The starting design was a 68-residue minibinder against a putative tail fiber protein from Paludibacterium, one containing a gp53-like C-terminal domain. It laid two helices across a hydrophobic face of the target's strands, while a short strand near its C terminus paired with the target's backbone.

Target sequence (possibly a single domain): MSKVLGSQIQVGASGTAANNLVLDASANNGTASLYMGAPGTPSVPVAMINSLGQLGLGSLGAGSGVVTNANGTAIQLPGGFILQFCTSALIAGNSSTTITFPTPFPTAFVAGVSSCSGSDNSARGANIGNPTKTQMTLFSNTAASGYYFWFAIGN

Starting binder: MRRRRRARALSRSIRRQLRAAIAALEELERVPVSDVLKRAISKMLKALREALDGGDPSNPNQKLYIKD

Predicted starting complex, target first:
């Protein structure tokens, strides 16, 4: 049995870099990345392990697999899916607001869920419409102002 | 605002896409995550599974939208 010591390992010898797989720990900071490409030159990000041993998938969050910003949280799922969620700003009764996603879906919005964040017995989730890769609209159809949890999944 | 697609059957293509999304959520459900993330995953899983079963959501305070 042998061991190999190095900062990068390439599997494949194609002249086309995107056909080769690289394991890269060359940052020397307790992180590692897996990508298709040439050593040090990622073409297609696959995964990253951060210094806490946590797995990030794809390129989301510079490889961490999570984006958190003023619009909410997005997490990378297997298979290229992204789950995004937050609580809306206050929506006036019988009004609507645009929800901008923390990150654009690369390919398509698939589904969304909303629910009222209160314990009102007559409460309803906001209707959802007009989804794009970057946003959707929440429509309140109750007279009371309210906050709504929302979730979106897509790829 | 009219209710979205409650009365319509999902196409085979859309059902396949929903099953793929469910599988992705289930993969991550097996990983220790924060309570907020666990709750987000659980809510989306429940909504998508109910949509595939052809029924209305069991929680009337939630709204589901599936893009055709």
């Amino acid at each position: 049995m042998s061991k190999v010591l190095g900062s990068q390992i390439q599997v494949g010898a194609s002249g086309t870099a995107a056909n080769n797989l690289v394991l890269d720990a060359s940052a020397n900071n307790g992180t590692a990345s897996l990508y298709m490409g040439a050593p040090g030159t990622p073409s297609v990000p696959v995964a990253m392990i951060n210094s806490l041993g946590q797995l990030g998938l794809g390129s989301l969050g510079a490889g961490s697999g999570v984006v958190t910003n003023a619009n909410g949280t997005a997490i990378q799922l297997p298979g290229g899916f992204i789950l995004q969620f937050c609580t809306s700003a206050l929506i006036a009764g019988n009004s609507s607001t645009t929800i901008t996603f923390p990150t654009p879906f690369p390919t398509a919005f698939v589904a969304g869920v909303s629910s009222c964040s209160g314990s009102d017995n007559s409460a309803r989730g906001a209707n959802i419409g007009n989804p794009t890769k970057t946003q959707m609209t929440l429509f309140s159809n109750t007279a009371a102002s309210g906050y709504y949890f929302w979730f979106a999944i897509g790829n | 605002m009219r209710r979205r697609r409650r009365a319509r059957a999902l196409s085979r293509s859309i059902r396949r896409q929903l099953r793929a999304a469910i599988a992705a959520l289930e993969e991550l459900e097996r990983v220790p995550v924060s309570d907020v993330l666990k709750r987000a995953i659980s809510k989306m899983l429940k909504a998508l599974r109910e949509a595939l079963d052809g029924g209305d959501p069991s929680n009337p305070n939630q709204k589901l939208y599936i893009k055709d």

The first helix covered the target's Leu77, Pro78 and Phe81, and the second covered Leu83, Phe85 and Phe151. The binder's strand and flanking loops hydrogen-bonded to the backbone of target residues Val110, Gly112, Ser114 and Gly125. All structures and outcomes here are computed predictions, so real binding may differ. Each trial was built on the best design so far, which I'll call the template.

The first trial checked M44R in silico, and it looked like a downgrade. Met44, on the binder's second helix, had reached into a hydrophobic patch formed by the target's Leu83, Val113, Phe151, Ala152 and Ile153. With arginine, the binder could no longer be placed reliably, probably because that patch offered nothing to offset a buried charge. Met44 stayed.

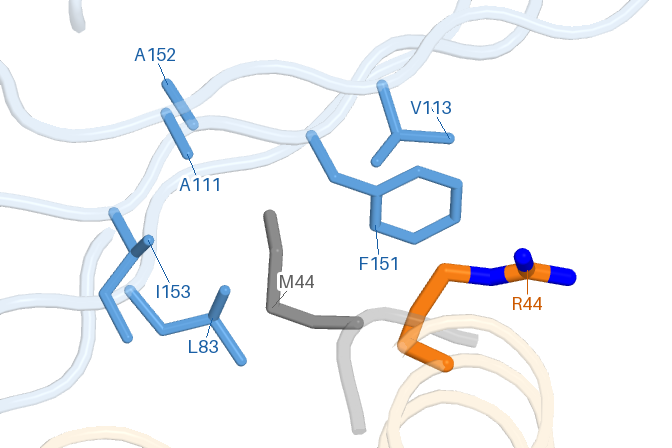
M44R laid onto the earlier design's pose, with the old side chain gray, the new one orange, and target residues Leu83, Ala111, Val113, Phe151, Ala152 and Ile153 blue. The close-ups each come from a single predicted structure, whose polar contacts are dashed; the text follows the consensus of the predictions, so the two can differ.

Per the prediction, Q17L appeared to compromise binding. Gln17, on the first helix, had rested against the target's Val110. Leucine might seem a natural neighbor for valine, but the variant had no dependable binding position and was dropped. The site may prefer a side chain with a polar tip, though the contacts did not establish that.

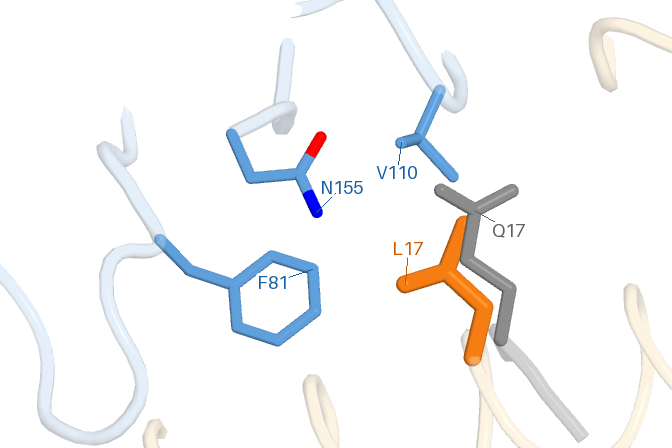
Q17L with the target's Phe81, Val110 and Asn155.

Predicted binding with R30A improved. Neither arginine nor alanine at this binder loop position made lasting contact with the target, so the interface did not explain the gain. An indirect effect on the turn between the helices, or on overall charge, was possible. Ala30 went into the template.

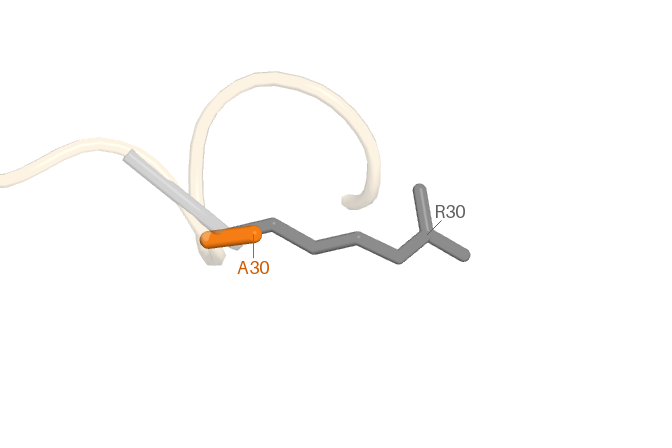
R30A, with no target residue near enough to draw.

With K63E, the modelled complex seemed more loosely bound. Lys63, in the binder's strand, had paired its backbone with the target's Ser114 and lain against Gly125, Ala126 and Asn127. Glutamate kept the pairing and formed a salt bridge to the target's Arg124, but lost touch with Asn127. Salt bridges compete with water, and this one apparently did not repay what was given up. The template kept lysine.

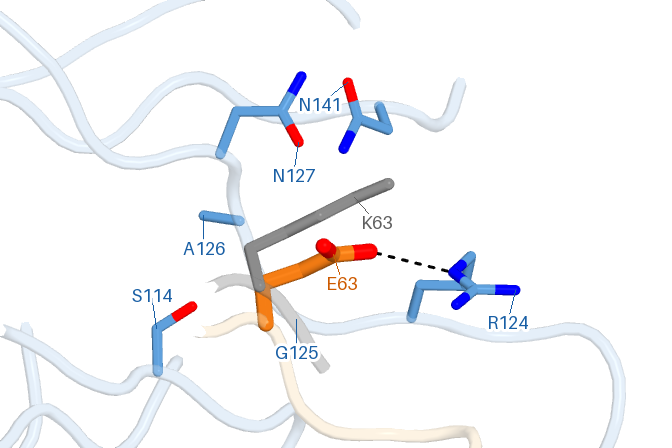
K63E among target residues Ser114, Arg124, Gly125, Ala126 and Asn127.

Once the binder underwent K67N, its complex was expected to form more readily. Lys67, in the loop after the strand, had touched the target's Phe109 and made a backbone hydrogen bond with Val110. Asparagine preserved these, added a hydrogen bond to the backbone of Phe109, and settled against Val110. Its short amide side chain plausibly fastened the end of the strand better than a flexible lysine. The replacement was carried forward.

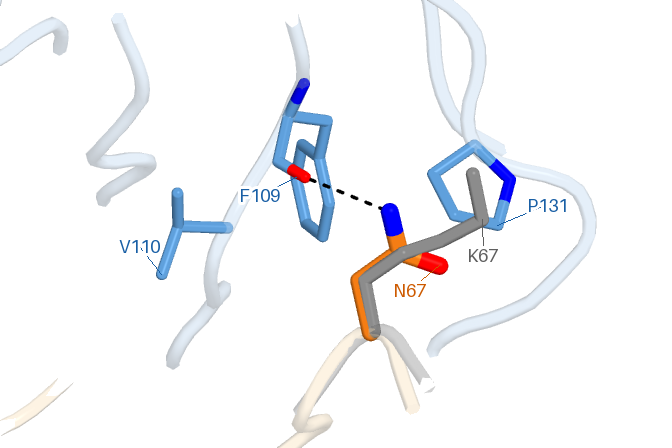
K67N beside the target's Phe109, Val110 and Pro131.

For computed binding, K43V was beneficial. Both residues sat against the target's Phe151 from the second helix, so the partner stayed the same while the chemistry changed. A compact nonpolar side chain probably suited the aromatic ring better than a long, charged one. Val43 joined the template.

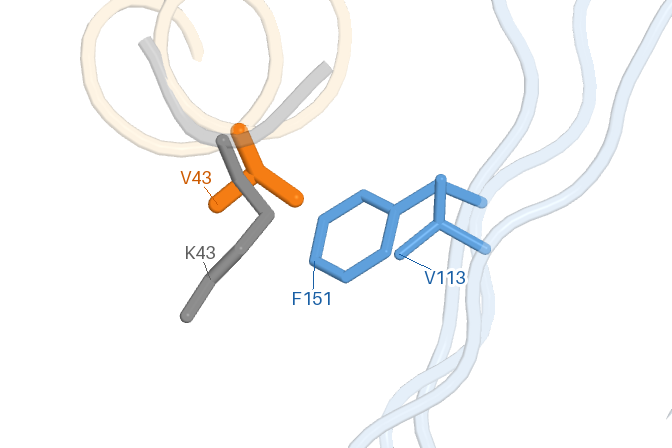
K43V with target residues Val113 and Phe151.

Checked in silico, E27V looked like a wash. Glu27, late in the first helix, had leaned on the target's Pro78, and valine did likewise. That contact seemed to need only some aliphatic surface, which either residue could supply. The template was unchanged.

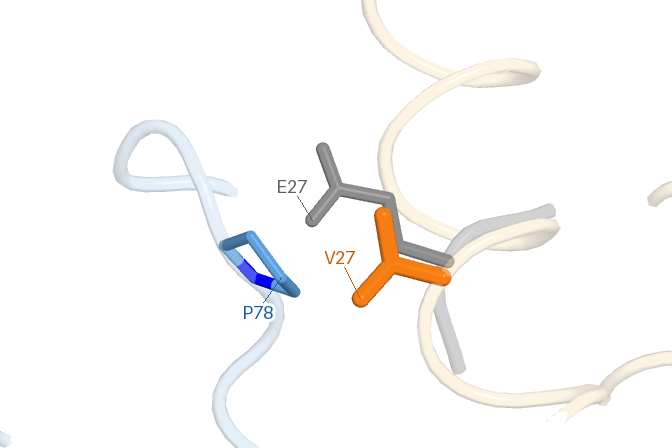
E27V next to the target's Pro78.

Per the calculation, L18K appeared to compromise binding severely. Leu18, on the first helix, had only grazed the target's Val110, yet with lysine no trustworthy complex emerged. So slight a contact could hardly account for the loss. Leucine may instead have supported the binder's own fold, and it was retained.

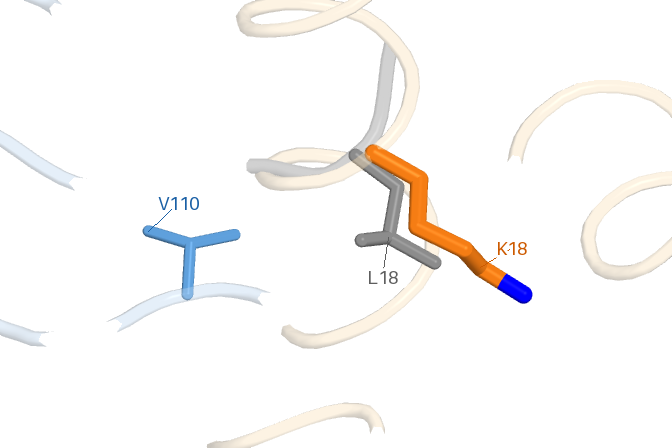
L18K near the target's Val110.

Predicted binding with Q17K+N61K improved. On the first helix, Lys17 kept glutamine's contact with the target's Val110 and also reached Phe81, presumably through the hydrocarbon part of its side chain. In the loop before the binder's strand, Asn61 had made a backbone hydrogen bond with the target's Gly125. Lys61 kept it, paired with and rested against Cys116, and hydrogen-bonded to the backbone of Ser119 and Asp120. A long side chain ending in an amine is well suited to reaching a loop's carbonyls. Neither replacement was tried alone, so the credit could not be divided, and both entered the template.

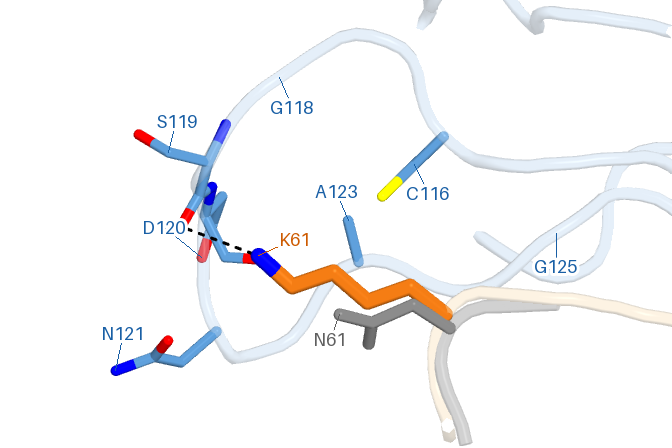
N61K with target residues including Cys116, Ser119, Asp120 and Gly125.

With K63R, the modelled complex seemed about as tightly bound. In this template, Lys63 paired with the target's Ser114 and touched Gly125 and Ala126. Arginine did the same, while adding a hydrogen bond to Asn127 and contact with Arg124. It also brought its positive charge close to that of Arg124, so the gains and the repulsion may have cancelled. Lys63 stayed.

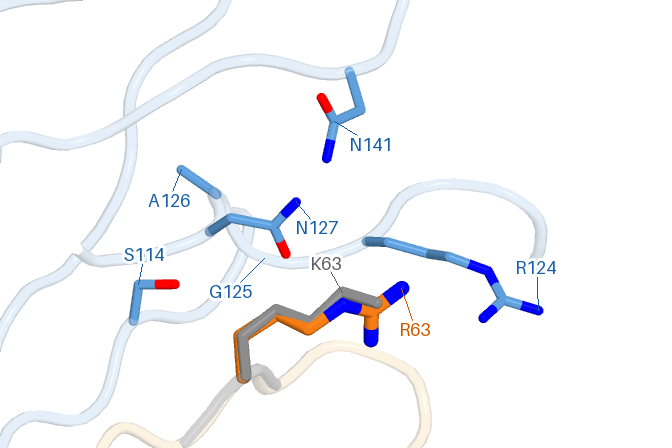
K63R among the target's Ser114, Arg124, Gly125, Ala126 and Asn127.

After M44L, the complex was expected to form far less readily. Leucine still met the target's Leu83, Val113 and Phe151, but lacked methionine's contacts with Ala152 and Ile153. Elsewhere, the binder's Ala21 picked up Ile153 and its Lys17 lost Phe81. Hydrophobicity alone was evidently insufficient, and the patch probably needed methionine's longer, unbranched reach. The replacement was discarded.

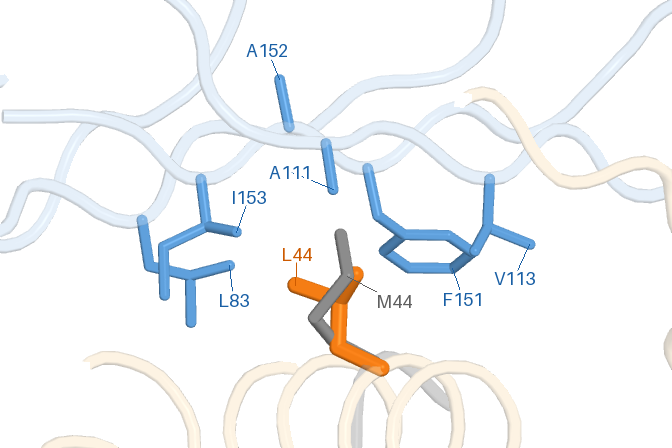
M44L with target residues Leu83, Val113, Phe151, Ala152 and Ile153.

For computed binding, M44A was very harmful. Of methionine's partners on the target, alanine retained only Leu83. The binder's Ala21 and Leu48 gained contact with the target's Ile153, and its Pro32 formed a backbone hydrogen bond with the target's Leu55. These adjustments apparently could not make up for an underfilled patch, and the template kept Met44.

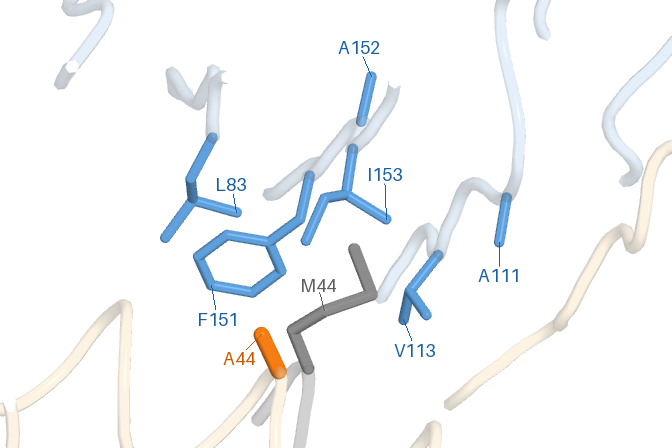
M44A with the target's Leu83, Val113, Phe151, Ala152 and Ile153.

In silico, A24S looked like an even trade. Ala24, on the first helix, had nestled among the target's Leu77, Pro78 and Phe81. Serine stayed against Phe81 but exchanged the other nonpolar contacts for a hydrogen bond to the backbone of Pro78. The small hydroxyl seemed to recover about what it cost, and alanine remained.

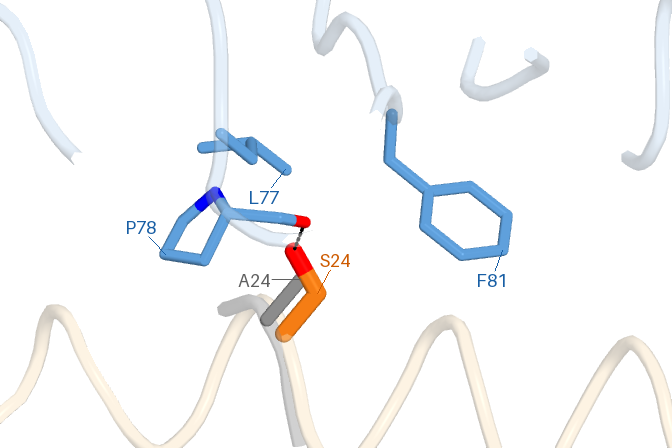
A24S beside target residues Leu77, Pro78 and Phe81.

Per the prediction, A21N+P60F appeared to compromise binding badly. Ala21, on the first helix, had sat against the target's Phe81, while Pro60, in the loop before the strand, had merely brushed the target's Ala123 and Arg124. The variant could not be positioned with confidence. A larger polar residue may have fitted poorly against Phe81, or losing proline may have disturbed the loop, but the trial could not separate these explanations. Neither replacement was kept.

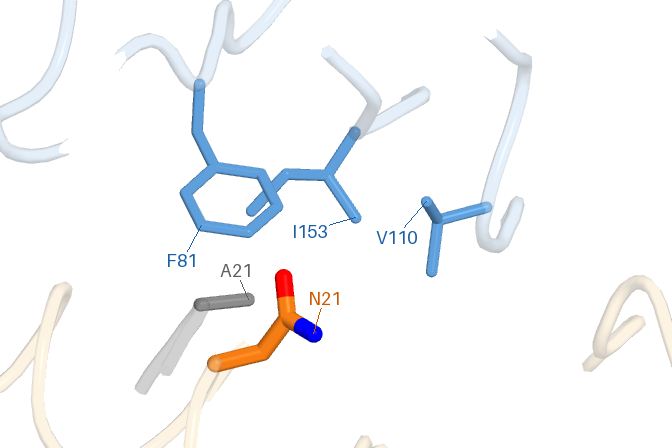
A21N with the target's Phe81, Val110 and Ile153.

Predicted binding with V36R held. Val36, early in the second helix, had touched the target's Phe85. Arginine maintained that contact and added a hydrogen bond to the target's Thr73. Its aliphatic stem probably stood in for valine while its charged end found a polar partner. With no clear gain, the template kept valine.

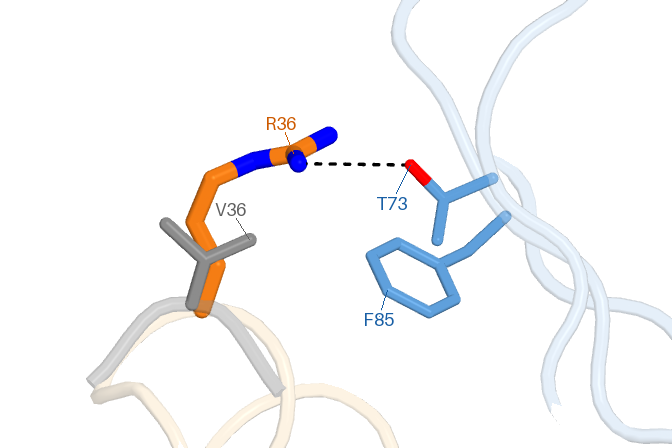
V36R beside the target's Thr73 and Phe85.

With A40W, the modelled complex seemed much more loosely bound. Ala40, on the second helix, had fitted against the target's Phe85 and Phe151. Tryptophan touched the same rings, but the binder's Val36, one turn away, lost contact with Phe85. The bulky indole likely propped the helix away from the surface, and it was not adopted.

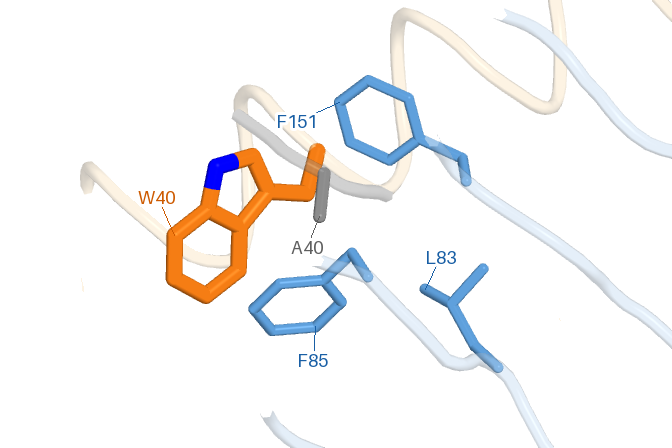
A40W with target residues Leu83, Phe85 and Phe151.

The best design overall carried Q17K+R30A+K43V+N61K+K67N. It was predicted to bind far better than the starting design, and its interface was modelled with confidence.

Final binder: MRRRRRARALSRSIRRKLRAAIAALEELEAVPVSDVLKRAISVMLKALREALDGGDPSNPKQKLYIND

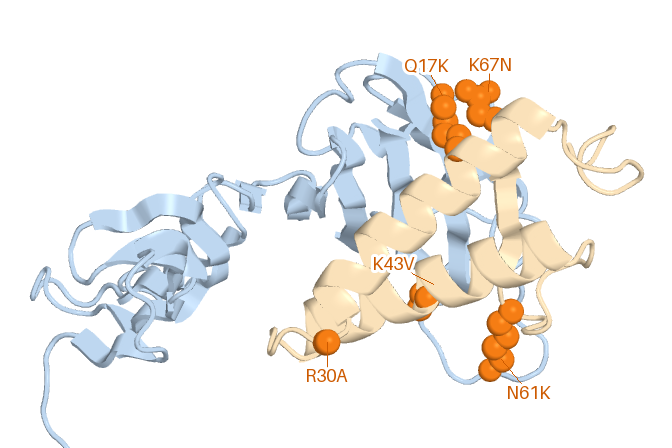
The whole final complex, with the target pale blue, the binder pale orange, and side chains that differ from the start as orange spheres.

Taken together, the predictions favored helices that fitted closely over the target's hydrophobic face. On the binder's second helix, that meant methionine at 44 to reach Ala152 and Ile153, a small residue at 40 against Phe85 and Phe151, and valine over lysine at 43. On the first helix, Ala20, Ala21 and Ala24 covered the target's Phe81, while Leu25 and Leu28 met Leu77, although only position 24 among these was tested alone. Binder positions 24, 27 and 36 tolerated the alternatives tried without benefiting.

Along the binder's strand, the predictions favored intact backbone pairing, with lysine or arginine at 63 and with Tyr65, never varied, lying against the target's Phe109 and Ile128. At either end they favored side chains able to hydrogen-bond to the target's backbone: asparagine at 67, and lysine at 61 in combination with lysine at 17. Away from the interface, alanine beat arginine at 30. They argued against shortening or charging Met44, adding bulk at 40, placing lysine at 18, leucine at 17 or glutamate at 63, and combining Asn21 with Phe60.